The target was MgrA, an HTH-type transcriptional regulator.

Target sequence: MKQKRNDSDRAVYEKELSAADLHPVSFAIFALARSHRALAGQMLREVGLFAGQEILLMQLWDQDGQSQNCLGRTLRLDHSTIAKSVRRLEDTGLVTRSRSEEDGRVTIVSLTQAGQDLKTKVTDVWSRLENLTTEGLTEQEKELFITLSQKVASNVDTALDNS

Starting nanobody, numbered sequentially along the chain: EVQLQASGGGFVQPGGSLRLSCAASGATSSFYRMGWFRQAPGKEREFVSAIFVTSGDTHYYADSVKGRFTISRDNSKNTVYLQMNSLRAEDTATYYCAWSRVDDDDDPYRYWGQGTQVTVSS

Structure prediction before any mutation:
Amino acid sequence: MKQKRNDSDRAVYEKELSAADLHPVSFAIFALARSHRALAGQMLREVGLFAGQEILLMQLWDQDGQSQNCLGRTLRLDHSTIAKSVRRLEDTGLVTRSRSEEDGRVTIVSLTQAGQDLKTKVTDVWSRLENLTTEGLTEQEKELFITLSQKVASNVDTALDNS
Amino acid sequence: EVQLQASGGGFVQPGGSLRLSCAASGATSSFYRMGWFRQAPGKEREFVSAIFVTSGDTHYYADSVKGRFTISRDNSKNTVYLQMNSLRAEDTATYYCAWSRVDDDDDPYRYWGQGTQVTVSS
């Protein structure tokens, strides 16, 4: 019920204990998402990526030579956000930009050799992250976790759509 | 307060070699990415190579220089090197080093050196 008392480090600990008892599913989701995202980010930094950059590369590994606008639509990013993301990858040496020969206003994004070669390293990161994350779970527990997580996500998405 | 000094440029014949250095001074803790870029007259600045402060010294090369250039860093001296072998006329450019910290998400390379000229000519 009311659990907002203090903003000190001690208050955070006390609040977490009280909130976890009253709202256990919500706090499990929060703690899981926070820790998983932090570990993923740490592991991706070992291959020179910032969080989120791997998602754009995954689109190019599936279909190289896409327009920047197409990537933006697929990733649901506005024009300025996708342009920044592409520039960051270009300045890391993982993609290049060029103009479409059919329409000079269209920017085409293509992998460099380094960008192509990174696929196996990122796949290894995800495999290691998967193994670390699911250590000690049976196959049945993994399947149940996926099913319950999808049901919870669907409830949340429905609520967001109706708001 | 952070300053990058690029050096090692010069004149060299095709097929020759040069070694560029980029030394950082000032508040140098938490640097994460160290890169080299180049710009020839009348052309846009282009990526050459980058190295990261990771356990495996993760590094990348532009396709045009892979196999000829080697990036490395000296852990103790806040210095990044670019060994350039088998130089060609198209490598002629001003070479810039650029560094960023782990938390410089909005600009992948926040700190830039003034550049050093490399001229490959017979």

All structures and changes in binding described here were computed by a model that assessed predicted interfaces, and none was measured.

## Mutant 1: Arg33Lys and Pro108Asp

The first mutant combined two substitutions in the nanobody, Arg33Lys in CDR1 and Pro108Asp in CDR3. In the starting design, which served as the initial reference, Arg33 lay against the target's Phe50, while Pro108 only grazed the target's Arg88 and Asp91.

Predicted affinity rose, and both substitutions were carried into a new reference. Asp108 formed salt bridges with the target's Arg87 and Arg88, whereas Lys33 just brushed its Thr92. The binder's Tyr32 and Asp105 lost contact with target Phe50, and Asp105 also lost a backbone hydrogen bond to target Arg88. Placing a carboxylate beside neighbouring arginines was the likeliest source of the gain, although neither substitution was tried alone.

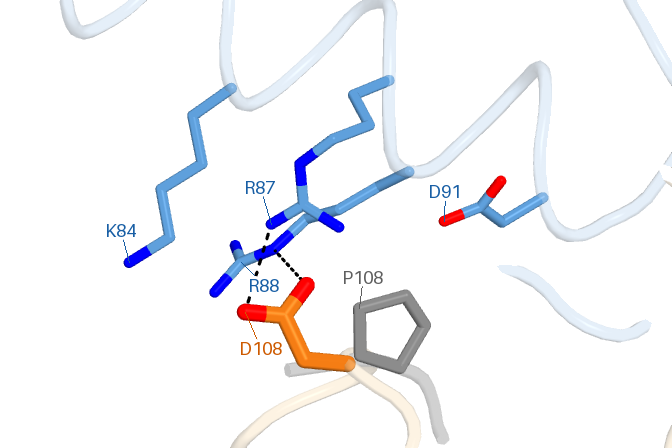
Pro108Asp, with the old side chain in gray, the new one in orange and target residues Lys84, Arg87, Arg88 and Asp91 in blue. The close-ups each come from a single predicted structure, whose polar contacts are dashed; a bond that most other predictions lack is treated as absent in the text.

## Mutant 2: Asp108Tyr and Tyr109Ser

Asp108Tyr and Tyr109Ser altered adjacent CDR3 residues. Asp108 had paired with the target's Arg87 and Arg88, and Tyr109 had rested against the target's Asp91 while hydrogen-bonding to its backbone.

The predicted effect was strongly negative, and no reliable binding arrangement emerged. Tyrosine lacks aspartate's charge and serine lacks tyrosine's reach, so either change could have been responsible.

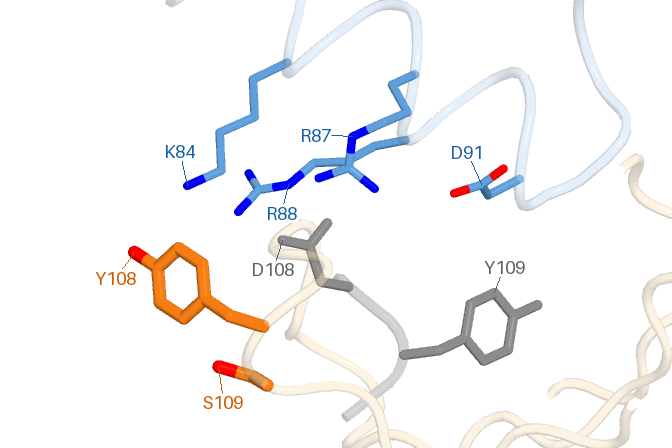
Asp108Tyr and Tyr109Ser, overlaid on the reference pose beside target Lys84, Arg87, Arg88 and Asp91.

## Mutant 3: Phe52Gln

In CDR2, Phe52Gln replaced an aromatic ring that sat against the target's Gly48 and Thr92.

This mutant was expected to be a much weaker binder, and it could not be placed on the target with confidence. Glycine leaves the backbone accessible to a flat ring, and a flexible, polar glutamine probably covered that surface poorly.

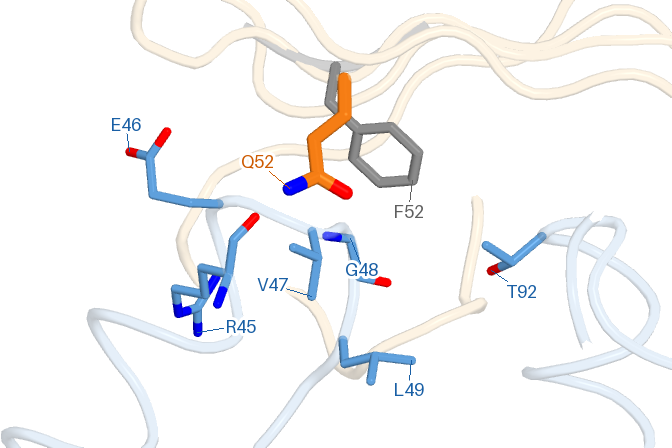
Phe52Gln, overlaid on the reference pose among target Arg45, Glu46, Val47, Gly48, Leu49 and Thr92.

## Mutant 4: Asp106Trp

The binder's Asp106, in CDR3, formed a salt bridge with the target's Arg88. Asp106Trp exchanged it for a large, neutral side chain.

Predicted affinity fell sharply, leaving the bound geometry uncertain. Tryptophan can stack against arginine, but here the lost charge, the added bulk or both apparently outweighed any such benefit.

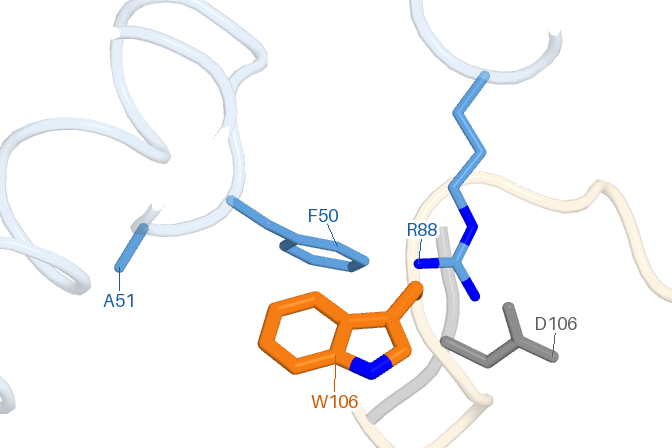
Asp106Trp, superimposed on the reference pose near target Phe50, Ala51 and Arg88.

## Mutant 5: Val102Glu

Val102Glu introduced an acid at a CDR3 position where valine made only glancing contact with the target's Arg45.

The predicted effect was large and negative. With no dependable model of the complex, there was no evidence of a new salt bridge, and valine's slight contact did not explain the loss. Another negative charge may have disturbed a loop already rich in aspartates.

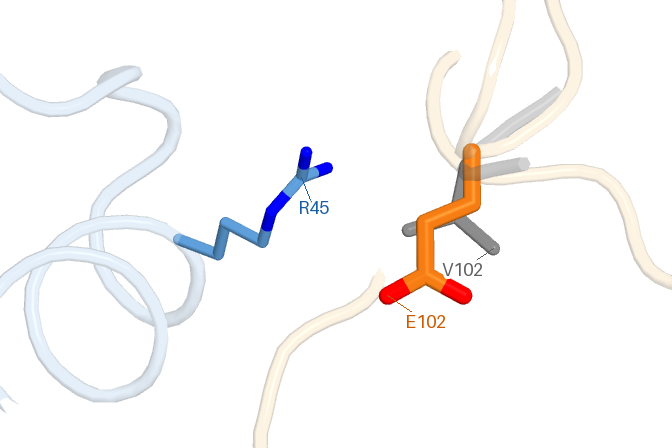
Val102Glu, overlaid on the reference pose next to target Arg45.

## Mutant 6: Thr58Phe

Thr58, in the binder's CDR2, hydrogen-bonded to the backbone of the target's Glu46 and leaned on its Val47. Thr58Phe put an aromatic ring in its place.

A far weaker binder was predicted, with no trustworthy placement on the target. The phenylalanine side chain could not supply that hydrogen bond and was probably too large for so close an approach to the backbone.

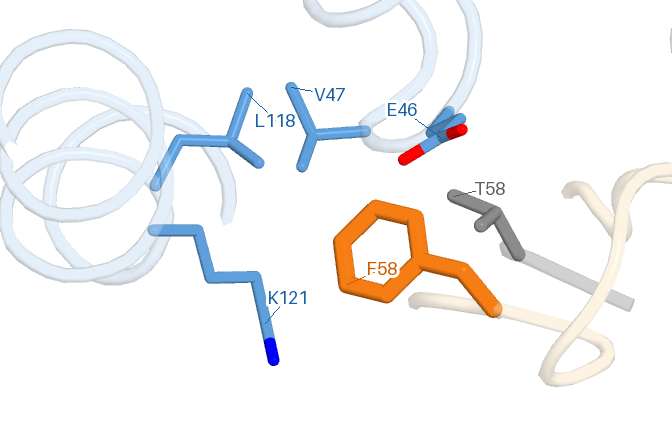
Thr58Phe with target Glu46, Val47, Leu118 and Lys121.

## Mutant 7: Lys33Val

Lys33Val shortened the CDR1 side chain that lightly touched the target's Thr92.

Predicted affinity fell a long way. Val33 settled against target Phe50, the binder's Phe52 gained contact with target Leu49 and Phe50, and its Tyr60 gained a hydrogen bond to the backbone of target Gly48. However, the binder's Ser55 and Thr58 lost their backbone-mediated hydrogen bonds with target Glu46, and Thr58 left target Val47. CDR2 seemed to have shifted, giving up interactions worth more than the new ones.

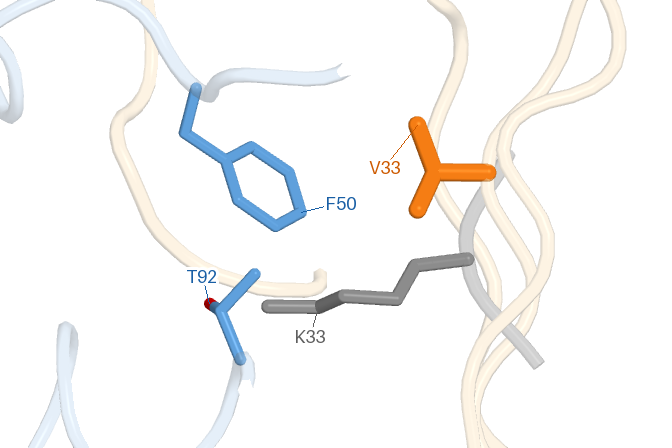
Lys33Val with target Phe50 and Thr92.

## Mutant 8: Tyr109Arg

Tyr109Arg placed a positive charge where the binder's tyrosine had lain against the target's Asp91 and bonded to its backbone.

The predicted effect was heavily negative, and the mutant's position on the target was unresolved. Although arginine can pair with aspartate, the fit of the tyrosine ring and its backbone hydrogen bond probably mattered more than an opposite charge.

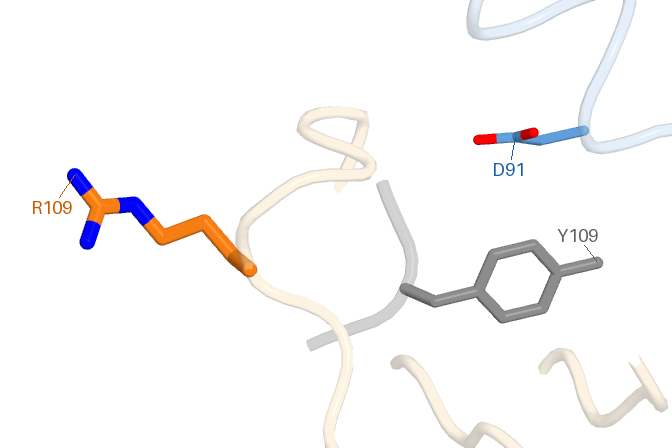
Tyr109Arg, superimposed on the reference pose beside target Asp91.

## Mutant 9: Thr54Lys and Asp107Trp

This mutant paired Thr54Lys in CDR2 with Asp107Trp in CDR3. Thr54 had touched the target's Glu46. Asp107 had nestled against the target's Phe50 and Arg88, forming a salt bridge with that arginine and a hydrogen bond with target Gln53.

Predicted affinity fell steeply, and no convincing complex was obtained. Both replacements were larger and might have crowded the interface, but their effects could not be separated.

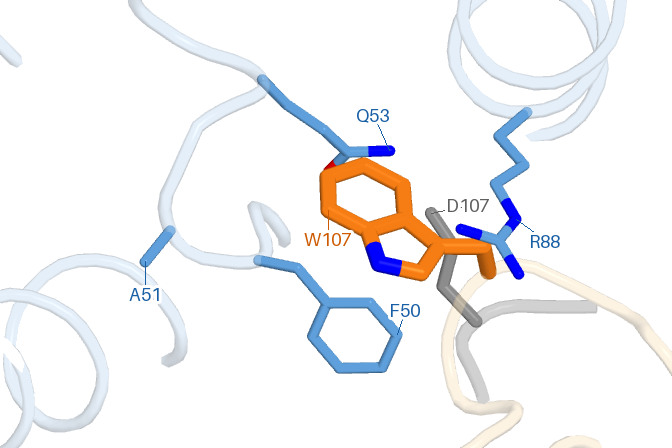
Asp107Trp, overlaid on the reference pose among target Phe50, Ala51, Gln53 and Arg88.

## Mutant 10: Phe52Gln and Val102Thr

Phe52Gln returned alongside Val102Thr. In the reference, Phe52 covered the target's Gly48 and Thr92, and Val102 skimmed the target's Arg45.

The double mutant was expected to bind far more weakly, and its orientation remained in doubt. Phe52Gln had done much the same alone, so losing the ring was a sufficient explanation. Threonine offered no evident rescue, and its own effect stayed unknown.

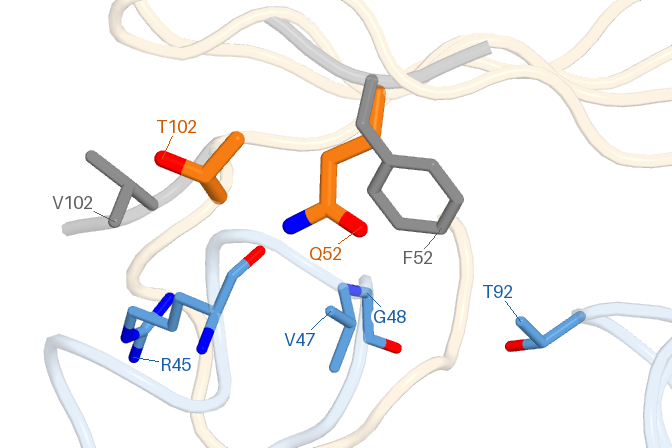
Phe52Gln and Val102Thr, overlaid on the reference pose with target Arg45, Val47, Gly48 and Thr92.

## Mutant 11: Thr54His

Thr54His changed only the small CDR2 residue that rested on the target's Glu46.

A large fall in predicted affinity followed, without a reliable picture of the new contacts. Histidine, like the lysine tried earlier, is bigger than threonine, which suggested that this part of the loop needed a compact side chain.

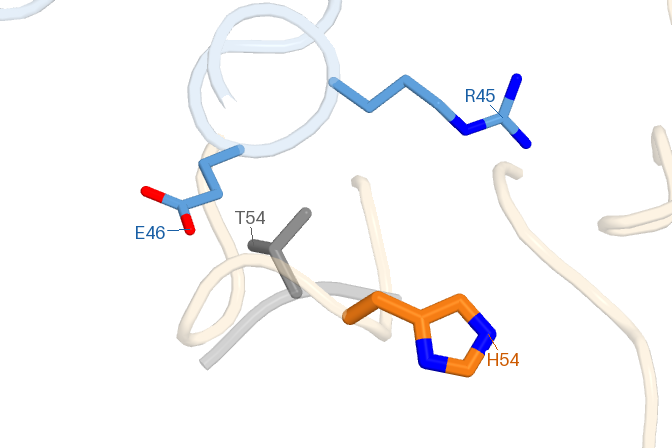
Thr54His with target Arg45 and Glu46.

## Mutant 12: Ser55Asn

The binder's Ser55 hydrogen-bonded to the target's Glu46 through both its backbone and its hydroxyl. Ser55Asn substituted a somewhat longer polar group.

The predicted effect was markedly negative, and the model could not settle on a binding mode. Asparagine can also donate hydrogen bonds, so serine's small size and exact geometry probably counted for more than polarity alone.

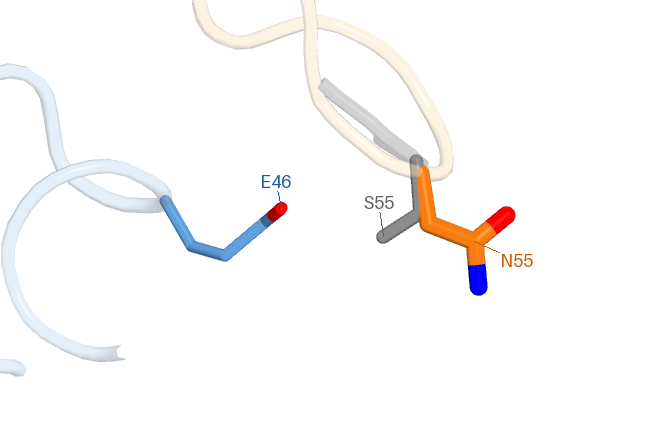
Ser55Asn, superimposed on the reference pose beside target Glu46.

## Mutant 13: Asp108Ala and Tyr109Arg

Asp108Ala was combined with Tyr109Arg. The aspartate had formed salt bridges with the target's Arg87 and Arg88, and the tyrosine had engaged the target's Asp91.

This design was expected to be a much weaker binder and had no well-defined placement. Tyr109Arg had been damaging alone, so the cost of alanine could not be isolated. Together they made CDR3 less negative, which plausibly suited the target's arginines poorly.

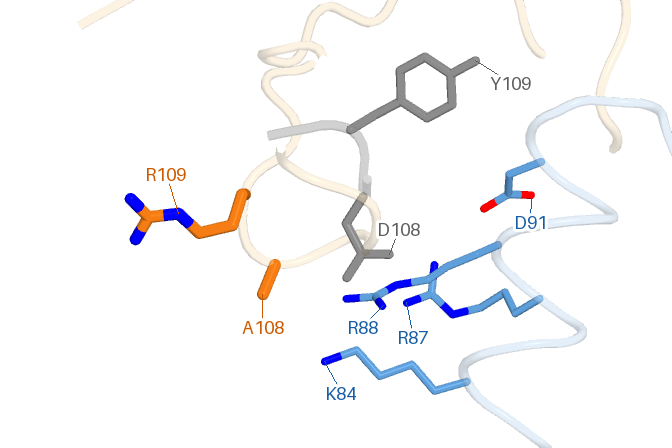
Asp108Ala and Tyr109Arg, overlaid on the reference pose near target Lys84, Arg87, Arg88 and Asp91.

## Mutant 14: Asp107Gly

Asp107Gly removed the CDR3 side chain that lay against the target's Phe50 and Arg88, hydrogen-bonded to its Gln53 and formed a salt bridge with its Arg88.

Predicted affinity rose, and this mutant became the reference. Gly107 kept only faint contact with target Phe50 and Arg88, but the binder's Asp105 gained a salt bridge with target Arg45. Glycine's flexibility, or less repulsion within the run of aspartates, may have let the loop arrange its other charges better. A well-connected side chain had turned out to be dispensable in the model.

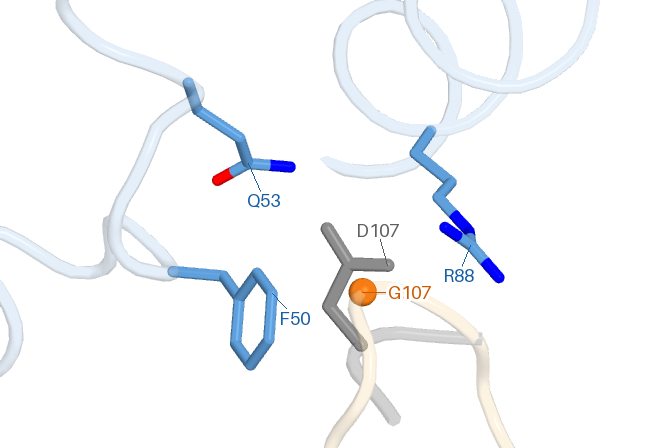
Asp107Gly with target Phe50, Gln53 and Arg88.

## Mutant 15: Ser55Pro

Ser55Pro replaced the CDR2 serine whose backbone and side chain both bonded to the target's Glu46.

The predicted effect was strongly negative. Pro55 made no consistent contact with the target, the binder's Thr58 lost its hold on target Glu46 and Val47, and its Asp105 parted from target Arg45. Binder Asp106 did gain packing against target Arg88. Proline has neither a backbone NH nor a hydroxyl, and its rigid ring probably also distorted CDR2.

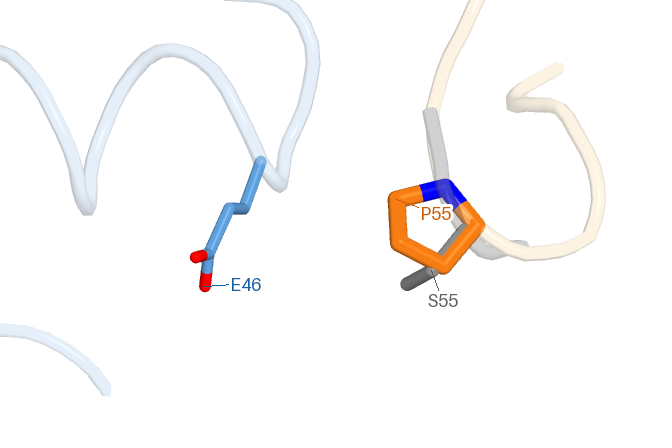
Ser55Pro with target Glu46.

## Mutant 16: Asp108Glu and Tyr109Ile

Asp108Glu lengthened the acid that paired with the target's Arg87 and Arg88 and lay against the latter. Tyr109Ile replaced the tyrosine that touched and hydrogen-bonded to the target's Asp91.

Predicted affinity fell substantially. Glu108 paired with target Arg88 only, and Ile109 scarcely reached target Asp91. The binder's Lys33 gained a hydrogen bond to target Thr92, but its Asp105 lost the salt bridge to target Arg45 and its Asp106 lost a backbone hydrogen bond to target Arg88. Keeping charge and hydrophobicity apparently did not preserve the loop's fit, though neither substitution could be blamed alone.

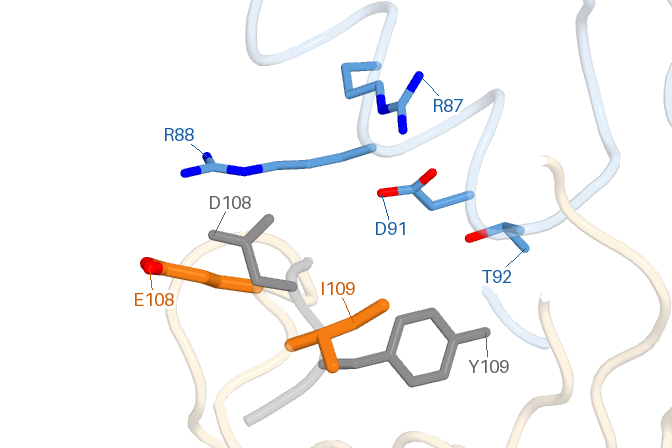
Asp108Glu and Tyr109Ile with target Arg87, Arg88, Asp91 and Thr92.

## Mutant 17: Ser55Arg

Ser55Arg put a long, positive side chain in place of the serine hydrogen-bonded to the target's Glu46.

The result was expected to be a far weaker binder. Arg55 found no lasting partner on the target, and binder Thr58 lost contact with target Val47. The nanobody's own Arg45, in the framework, also came close to the like-charged target Arg87. As with asparagine and proline, losing serine's close fit seemed the likeliest cause.

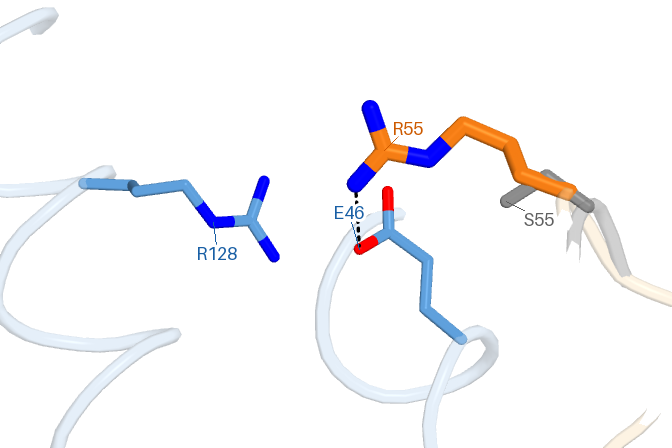
Ser55Arg with target Glu46 and Arg128.

## Mutant 18: Phe52Leu and Asp108Leu

Phe52Leu and Asp108Leu introduced leucine into both CDR2 and CDR3. Phe52 had covered the target's Gly48 and Thr92, while Asp108 had paired with the target's Arg87 and Arg88.

The predicted effect was severely negative, and the complex was too uncertain to interpret. Leucine could reproduce neither a flat ring nor a negative charge, and either loss might have accounted for the result.

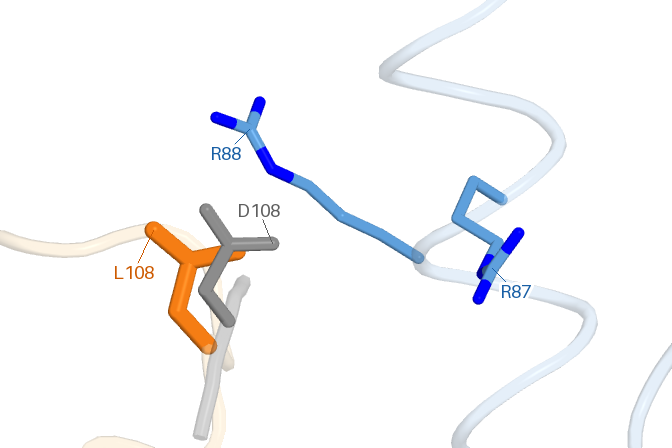
Asp108Leu with target Arg87 and Arg88.

## The final design and what the predictions favored

The best design was mutant 14, which carried Arg33Lys, Asp107Gly and Pro108Asp and was expected to be a much stronger binder than the starting nanobody.

Final sequence: EVQLQASGGGFVQPGGSLRLSCAASGATSSFYKMGWFRQAPGKEREFVSAIFVTSGDTHYYADSVKGRFTISRDNSKNTVYLQMNSLRAEDTATYYCAWSRVDDDDGDYRYWGQGTQVTVSS

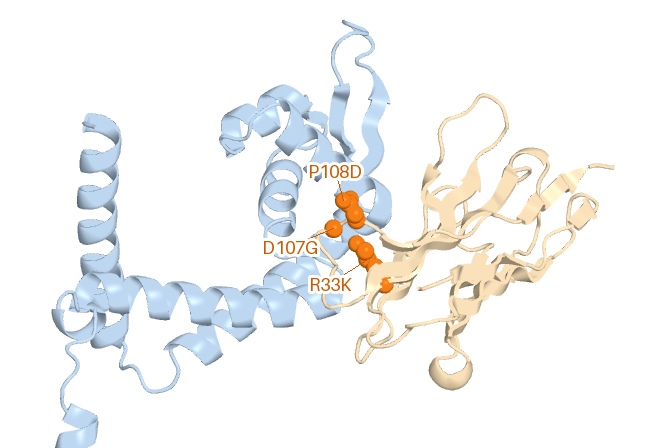
The whole final complex, with the target in pale blue, the binder in pale orange and the side chains that differ from the start as orange spheres.

In this confidently modelled interface, CDR2 followed the target from Glu46 to Gly48. The predictions favored an aromatic ring at binder position 52 and small hydroxyl-bearing residues at 54, 55 and 58. The binder's Tyr32 and Tyr60 added hydrogen bonds to the target backbone at Arg45 and Val47. Its framework residues Phe37, Phe47, Tyr60 and Asp63 together covered target Asp91 to Leu94 and Thr112 to Ala114, although neither they nor Tyr32 were varied.

In CDR3, the predictions favored acids positioned to meet the target's arginines: Asp105 facing target Arg45, Asp106 facing target Arg88, and Asp108 reaching both target Arg87 and Arg88. They preferred glycine to aspartate at binder position 107, and tyrosine at 109 against target Asp91.

The changes to avoid, by these predictions, were enlarging the small CDR2 residues, removing the binder's Phe52 or Tyr109 rings, replacing its Asp106 with a bulky neutral residue, and putting valine at its position 33. Every mutant that replaced binder Asp108 also fared badly, though always with a second substitution. A nearby opposite charge was not enough to justify a change, since Val102Glu, Tyr109Arg and Ser55Arg each offered one and each sharply lowered predicted affinity. Charge pairing appeared to help only where it left the close packing and backbone hydrogen bonds of CDR2 and Tyr109 intact.